# Engineering a nanobody against a bacterial thioredoxin

The target was a thioredoxin from an unclassified Bacteroidota bacterium. Its binding site comprised a β-strand with backbone groups free for hydrogen bonding, together with neighbouring helices and loops rich in aromatic residues.

Target sequence: MFIDQIFDYKANPQKWVYKGDKPAIIDFYATWCGPCKRVAPIMEELAAEYDGQINIYKVDTDKEKELAGQVFGIRSIPSILFIPVDGQPTMYTGAYPKERYVELIKENLLKK

Starting nanobody sequence: QVQLQESGGGLVQAGGSLRLSCAASGNLSNLIQMGWYRQAPGKERELVAGITRYDIEAYADSVKGRFTISRDNAKNTVYLQMNSLKPEDTAVYYCAVLLLSARRRGSLYEYWGQGTQVTVSS

Modelled complex:
Amino acid sequence: MFIDQIFDYKANPQKWVYKGDKPAIIDFYATWCGPCKRVAPIMEELAAEYDGQINIYKVDTDKEKELAGQVFGIRSIPSILFIPVDGQPTMYTGAYPKERYVELIKENLLKK
Amino acid sequence: QVQLQESGGGLVQAGGSLRLSCAASGNLSNLIQMGWYRQAPGKERELVAGITRYDIEAYADSVKGRFTISRDNAKNTVYLQMNSLKPEDTAVYYCAVLLLSARRRGSLYEYWGQGTQVTVSS
């Protein structure tokens, strides 16, 4: 799913090449993570509000250890990756209020 | 083995700026990430900012919009530009490098600098 829809890191070991046609957000989480549980409902709300404009994905870091650890170097969760259609993604660690995620969406994903 | 040389820490007034540098040398094959962590007295060490081999930047919530990480690939050097500093940014800042082990598949090795003190006075 990730390799086919987002980024084939096996084919592209040196550079980011986004495969999607819409901006995306990836919520890297684990089931034991308290702050991740606060972020999950926020991401559900944002998915509804930006339906058709932004795709929002979740990745369980315990089930996808190669992706989380080796590809993205994730050592802290939650980590939220903001993927523009063009340009480099940016990751933000820690749990934010919904308003802050809305600001990041506008700044990183919805600019003209 | 990897050696890390940090510079740029010090004392600064609130609202001021500092720029930290970290030069990495040695065997950097299979580099995953370079970055900055910090530890204030009595607190856990936390990620401040990181940059992956794909130039994907990561930031802690507390520094978003104020700190910027960048990398000079030719010199294996990572920089942390710290603007609008606050007393709560006071900590020892550590440069770190994350590598994938060639010998133990799936194992991650971390190398750490000695740390540089950043003190922000009000």

Residues were numbered sequentially along each chain, not by an antibody convention. The nanobody's second complementarity-determining region (CDR2) lay along the target strand at Met91 and Thr93, while CDR3 met the stretch from target Gly69 to Arg75. All structures and binding outcomes were computer predictions, not measurements. Each mutant was built from, and compared with, the best design so far, called the template.

## Mutant 1

This mutant combined Thr52→Asn, Tyr59→Phe, Leu98→Arg and Glu110→Val. In the template, Thr52 grazed target Phe72, Tyr59 paired with the target strand, Leu98 rested on target Gly73 and Arg75, and Glu110 formed a salt bridge with that arginine.

When these substitutions were introduced, predicted binding was greatly weakened. No reliable complex emerged, so no single change could be blamed, and the starting design remained the template.

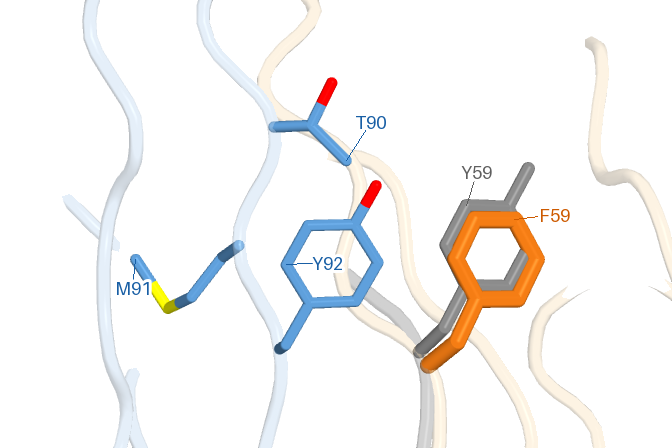
Tyr59→Phe overlaid on the template's pose, with the old side chain gray, the new one orange, and target Thr90, Met91 and Tyr92 blue. These views use one predicted model apiece and draw its polar contacts as dashes; the text follows the consensus of the predictions, so the two can differ.

## Mutant 2

Glu110→Met alone replaced the CDR3 glutamate that lay against target Arg75 and paired with its charge.

The substitution was predicted to render the binder far less potent and was discarded. Methionine cannot form a salt bridge, but without a dependable structure it was unclear whether that explained the loss.

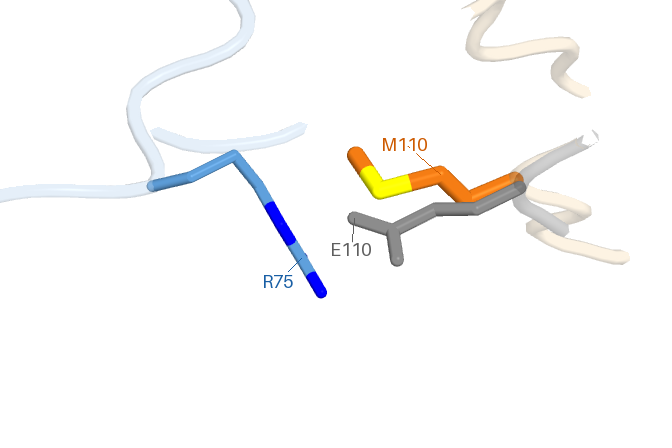
Glu110→Met overlaid on the template's pose beside target Arg75.

## Mutant 3

Thr52→Asp placed a negative charge in CDR2, where threonine had only brushed target Phe72.

Modelled binding deteriorated sharply, and the template was kept. The mutant could not be placed with confidence. One possible reason was the cost of stripping water from a carboxylate beside a hydrophobic surface.

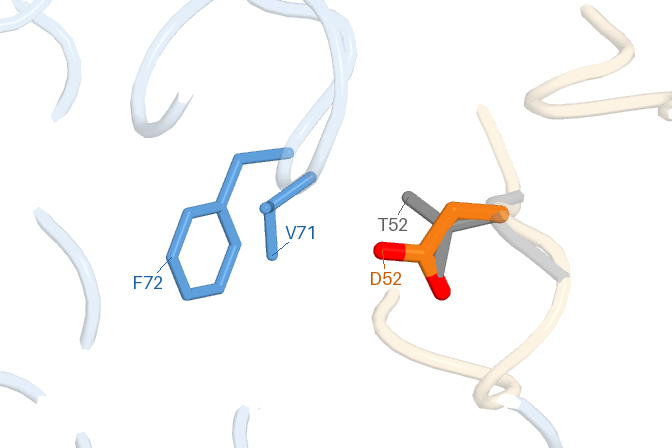
Thr52→Asp overlaid on the template's pose near target Val71 and Phe72.

## Mutant 4

Ala58→Val enlarged a small CDR2 side chain that rested against target Met91.

When valine was introduced, predicted binding improved, and this mutant became the template. Val58 still touched target Met91, although binder Asp55 lost its backbone hydrogen bond to target Gln88 and binder Leu98 left target Gly73. Valine probably helped because it offers methionine more nonpolar surface and, being β-branched, favors an extended backbone.

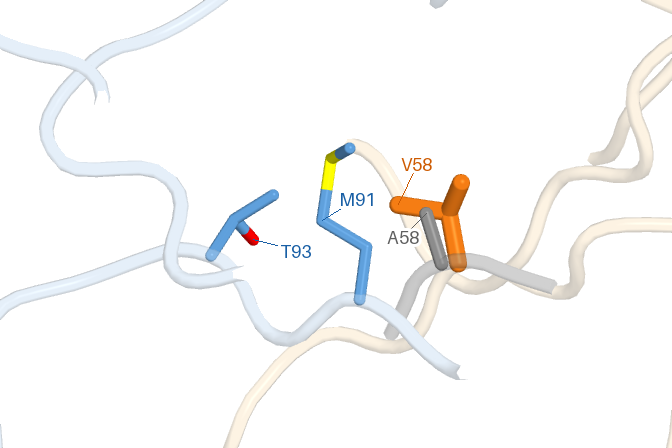
Ala58→Val beside target Met91 and Thr93.

## Mutant 5

Tyr59→Gln removed a ring that lay on target Thr90 and Tyr92, at a position whose backbone bonded to those of target Met91 and Thr93.

The substitution was predicted to leave the binder about equally potent and was not adopted. Glutamine preserved all these contacts, and a close approach between the positive charges of binder Lys64 and target Arg100 disappeared. Strand pairing apparently did not require the ring.

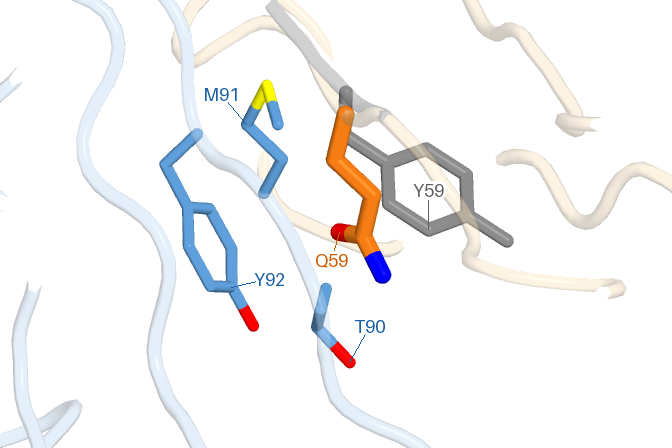
Tyr59→Gln against target Thr90, Met91 and Tyr92.

## Mutant 6

Arg53→Trp altered a CDR2 residue in slight contact with target Pro13 and Gln14.

Computed binding deteriorated severely, with no convincing bound arrangement, so arginine stayed. A rigid indole may have fitted poorly where a flexible, charged chain could reach toward water.

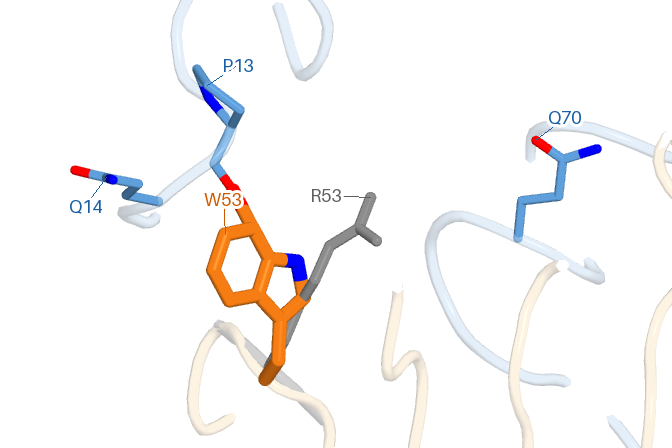
Arg53→Trp near target Pro13, Gln14 and Gln70.

## Mutant 7

Tyr54→Pro, Ile56→Arg, Glu57→Lys and Val58→Ala were made together. Binder Tyr54 had occupied a pocket formed by target Phe7, Pro13, Gln14, Lys15 and Val71, and binder Ile56 had touched target Trp16, Phe72 and Pro89. Binder Glu57 and Val58 had met target Met91 through backbone pairing and packing, respectively.

When the set was introduced, predicted binding was much weakened, and it was rejected. No trustworthy complex remained. Removing a ring and placing charge against a hydrophobic patch were plausible, though unseparated, causes.

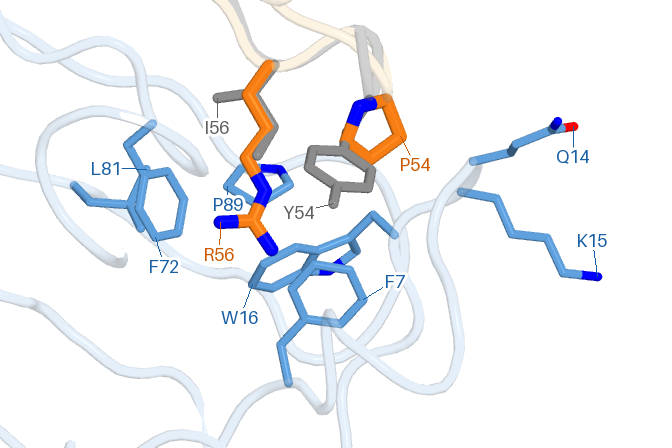
Tyr54→Pro and Ile56→Arg overlaid on the template's pose among target Phe7, Gln14, Lys15, Trp16, Phe72, Leu81 and Pro89.

## Mutant 8

Glu110→His exchanged the salt-bridge partner of target Arg75 for a mostly neutral ring.

The substitution left predicted potency about the same, and the template was retained. His110 only grazed the arginine, while binder Leu98 and Leu108 gained contacts with target Gly73 and Gly69, respectively. The salt bridge thus seemed dispensable here, perhaps because packing elsewhere compensated.

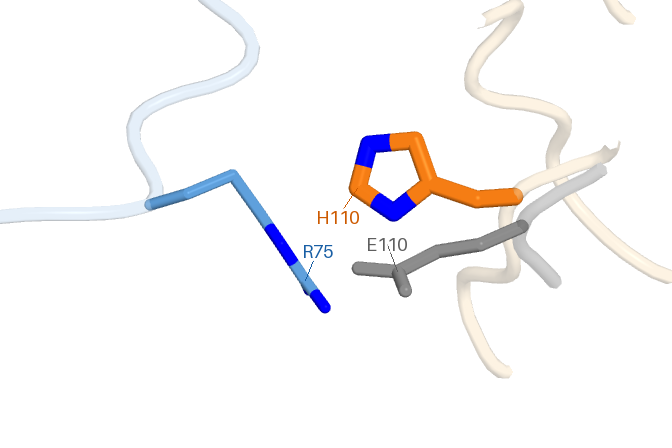
Glu110→His beside target Arg75.

## Mutant 9

Tyr54→Arg replaced the ring lodged among target Phe7, Val71 and the Pro13 to Lys15 loop.

Modelled binding deteriorated greatly, and the mutant was dropped. It had no well-defined position on the target. The pocket probably preferred a flat, nonpolar ring to a flexible cation.

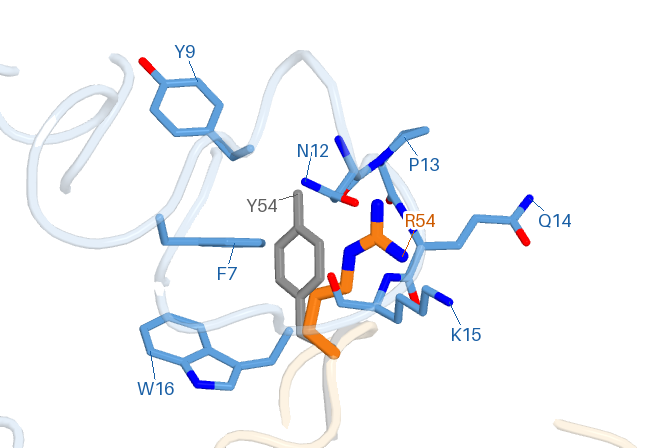
Tyr54→Arg overlaid on the template's pose near target Phe7, Tyr9 and Asn12 to Trp16.

## Mutant 10

This mutant carried Gln33→Arg, Thr52→Ser, Arg53→Ser and Val58→Ser. Binder Gln33 had brushed target Phe72 and Gly73, binder Thr52 and Arg53 had made similarly light contacts with target Phe72 and the Pro13 loop, respectively, and binder Val58 had leaned on target Met91.

When these changes were introduced, computed binding was severely weakened, and none was kept. No reliable structure was available to explain the result, although losing the favorable valine may have contributed.

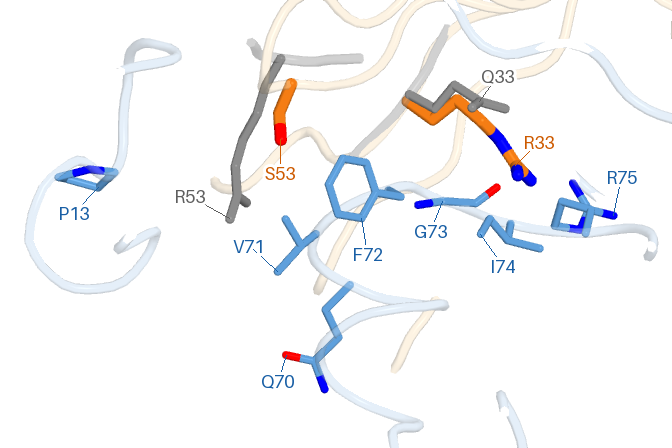
Gln33→Arg and Arg53→Ser overlaid on the template's pose near target Pro13 and Gln70 to Arg75.

## Mutant 11

Ile32→Gln, Arg53→Lys, Tyr54→Arg and Tyr59→Met were combined. The original residues had, in order, touched target Gln70, grazed target Pro13 and Gln14, filled the pocket at target Phe7, and paired with the target strand.

The combination was predicted to make the binder far less potent and was set aside. No credible complex emerged. Tyr54→Arg had been damaging alone and could have sufficed, leaving the other effects unknown.

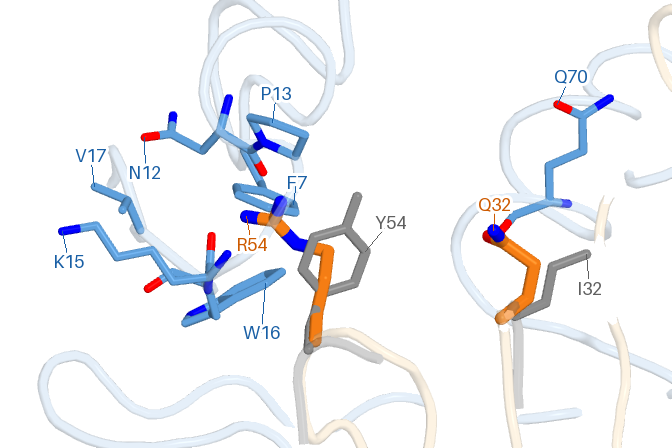
Tyr54→Arg and Ile32→Gln overlaid on the template's pose near target Phe7, Pro13, Lys15, Trp16 and Gln70.

## Mutant 12

Tyr54→Glu put an acid in place of the ring that contacted target Phe7, Pro13, Gln14, Lys15 and Val71.

Predicted binding deteriorated steeply, the bound position became uncertain, and the template stood. Since both charges had now fared badly here, the likely problem was the exchange of aromatic packing for a strongly hydrated group.

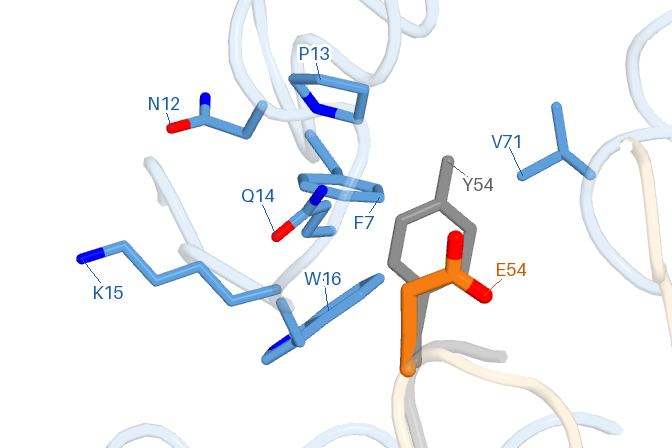
Tyr54→Glu overlaid on the template's pose near target Phe7, Asn12 to Trp16 and Val71.

## Mutant 13

Arg53→Tyr, Asp55→Ser, Ile56→Val and Leu98→Arg came together. Binder Arg53 had skimmed target Pro13 and Gln14, as binder Asp55 had target Gln88. Binder Ile56 had nestled against target Trp16, Phe72 and Pro89, and binder Leu98 against target Arg75.

When they were introduced, modelled binding was greatly weakened, and all were discarded. The complex was too uncertain to interpret. Poorer packing by the shorter valine and repulsion between binder Arg98 and target Arg75 were both possible.

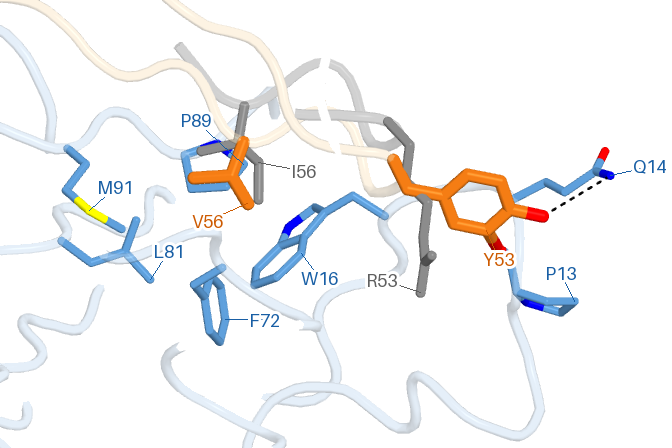
Ile56→Val and Arg53→Tyr near target Pro13, Gln14, Trp16, Phe72, Leu81, Pro89 and Met91.

## Mutant 14

Val58→Pro changed the residue that sat on target Met91, between the binder's strand-pairing positions.

Proline was predicted to render the binder much less potent, so valine stayed. Pro58 still touched target Met91, but binder Glu57 lost its backbone bond to that residue, and binder Tyr59 lost its packing against target Thr90 and Tyr92. Regained contacts, from binder Asp55 to target Gln88 and binder Leu108 to target Gly69, did not compensate. Proline's constrained backbone probably distorted the paired strand.

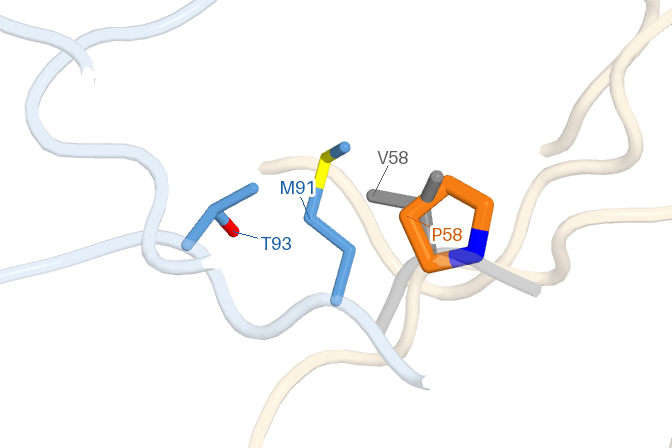
Val58→Pro beside target Met91 and Thr93.

## Mutant 15

This mutant combined Tyr54→Phe, Leu100→Arg, Gly106→Thr and Glu110→Met. In the template, Tyr54 filled the pocket at target Phe7, Leu100 touched target Gln70, Gly106 had no steady partner, and Glu110 formed the salt bridge with target Arg75.

Computed binding improved, and the mutant became the template with all four substitutions. Binder Phe54 kept the tyrosine's contacts, suggesting that the hydroxyl was unnecessary. Binder Arg100 lay against target Gln70, which binder Thr106 grazed, and binder Met110 rested on target Arg75 without a salt bridge. Elsewhere, binder Gln33 gained a hydrogen bond to the backbone of target Phe72, while binder Asp55 and Leu98 recovered their contacts with target Gln88 and Gly73.

No single substitution could be credited. Glu110→Met had been very harmful in the starting design, so its effect apparently depended on the surrounding sequence.

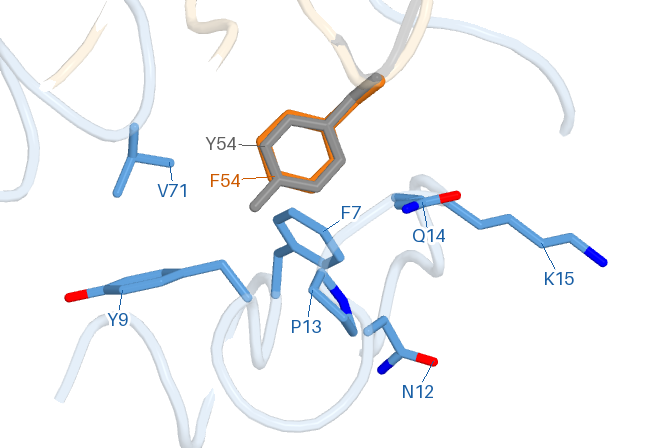
Tyr54→Phe among target Phe7, Tyr9, Asn12 to Lys15 and Val71.

## Mutant 16

Phe54→His substituted a smaller, polar ring for the one held by target Phe7, Pro13, Gln14, Lys15 and Val71.

When histidine was introduced, predicted binding was sharply weakened, and phenylalanine was retained. No dependable complex was found. Aromatic character alone seemed insufficient, and the pocket probably needed a larger, more hydrophobic ring.

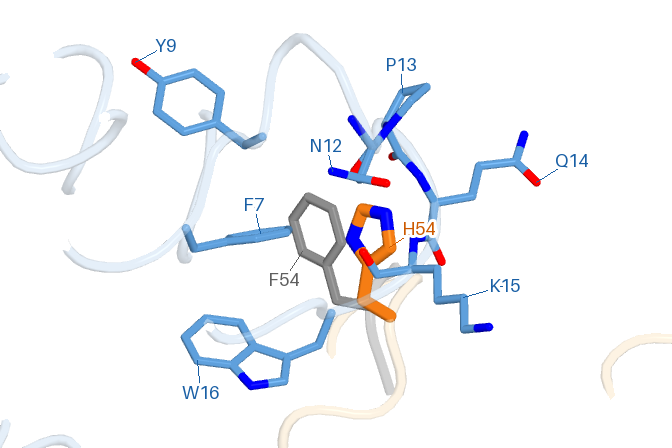
Phe54→His overlaid on the template's pose near target Phe7, Tyr9 and Asn12 to Trp16.

## Mutant 17

Gln33→Asp, Val58→Ala, Leu98→Ile and Leu108→Thr were made together. In the template, Gln33 bonded to the backbone of target Phe72, Val58 touched target Met91, Leu98 covered target Gly73 and Arg75, and Leu108 brushed target Gly69 and Gln70.

The set was predicted to leave the binder far less potent and was rejected. Of the new residues, Asp33 merely grazed target Gly73, Ala58 still met target Met91, Ile98 kept only target Arg75, and Thr108 skimmed target Gln70 and Arg75. Binder Asp55 also lost its bond to target Gln88, and binder Tyr59 its contact with target Tyr92. Several small losses may have added up.

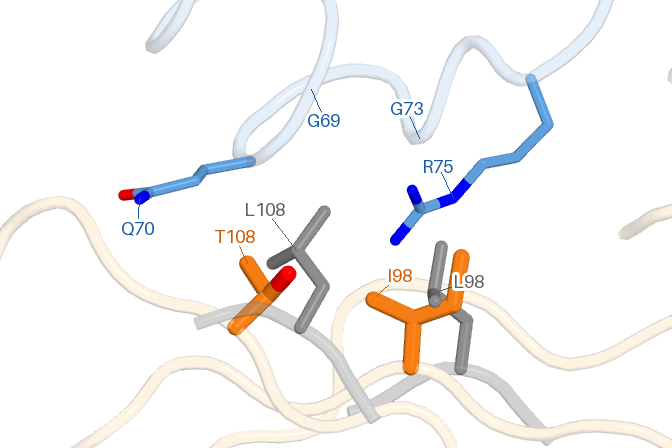
Leu98→Ile and Leu108→Thr near target Gly69, Gln70, Gly73 and Arg75.

## Mutant 18

Tyr59→Trp enlarged the ring lying on target Thr90 and Tyr92, at the position paired with target Met91 and Thr93.

Modelled binding improved, and this mutant became the template. Trp59 kept the backbone pairing and the contact with target Tyr92, but not that with target Thr90, and binder Lys64 left target Leu104. The contacts alone did not explain the gain, although the broader indole may have fitted target Tyr92 better.

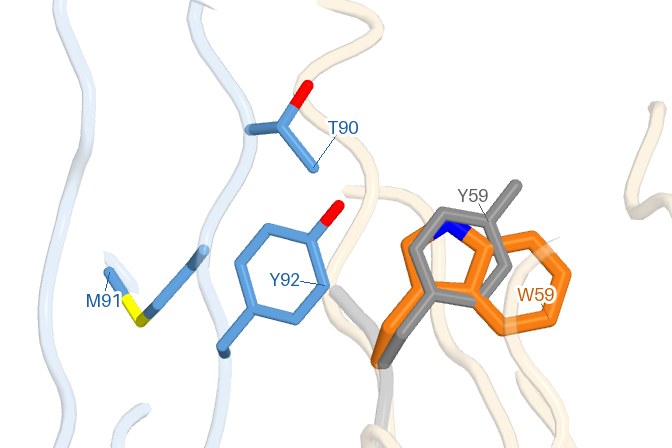
Tyr59→Trp beside target Thr90, Met91 and Tyr92.

## The final design

Mutant 18 was the best design overall, with predicted binding far better than at the start. It carried Tyr54→Phe, Ala58→Val, Tyr59→Trp, Leu100→Arg, Gly106→Thr and Glu110→Met.

Final sequence: QVQLQESGGGLVQAGGSLRLSCAASGNLSNLIQMGWYRQAPGKERELVAGITRFDIEVWADSVKGRFTISRDNAKNTVYLQMNSLKPEDTAVYYCAVLLRSARRRTSLYMYWGQGTQVTVSS

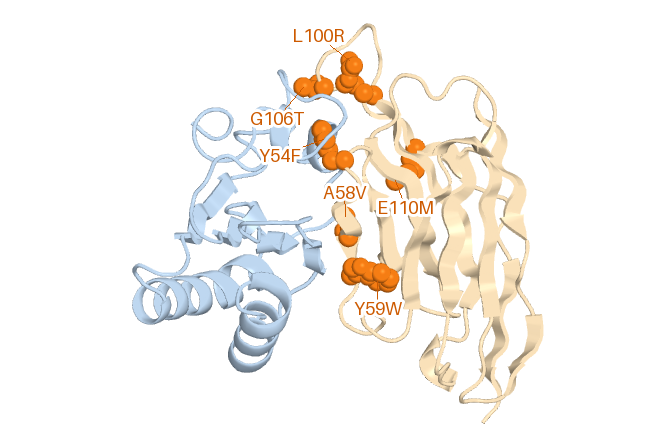
The final complex, with the target pale blue, the binder pale orange, and side chains differing from the start as orange spheres.

## What the target wanted from a binder

The predictions favored an interface centred on CDR2, with the backbone of binder positions 57 and 59 paired to target Met91 and Thr93. Valine did best at binder position 58, and tryptophan at 59, where glutamine was also tolerated. Binder position 54 called for phenylalanine or tyrosine in the pocket at target Phe7. Binder Ile56 supplied hydrophobic contact with target Trp16, Phe72 and Pro89, although it was never varied alone.

Around this core, the favored design used Gln33 and Arg53 to hydrogen-bond to the target backbone, and framework Asp61 to form a salt bridge with target Arg100. Its CDR3 lay against target Gly69, Gln70, Gly73 and Arg75. Binder position 110 could do without its salt bridge, but only in some sequence backgrounds.

The predictions argued against charged residues or histidine at binder position 54, proline at 58, aspartate at 52 and tryptophan at 53, the last two showing that even lightly touching positions could be sensitive. Overall, they favored preserving the paired backbone and refining the nonpolar side chains along it.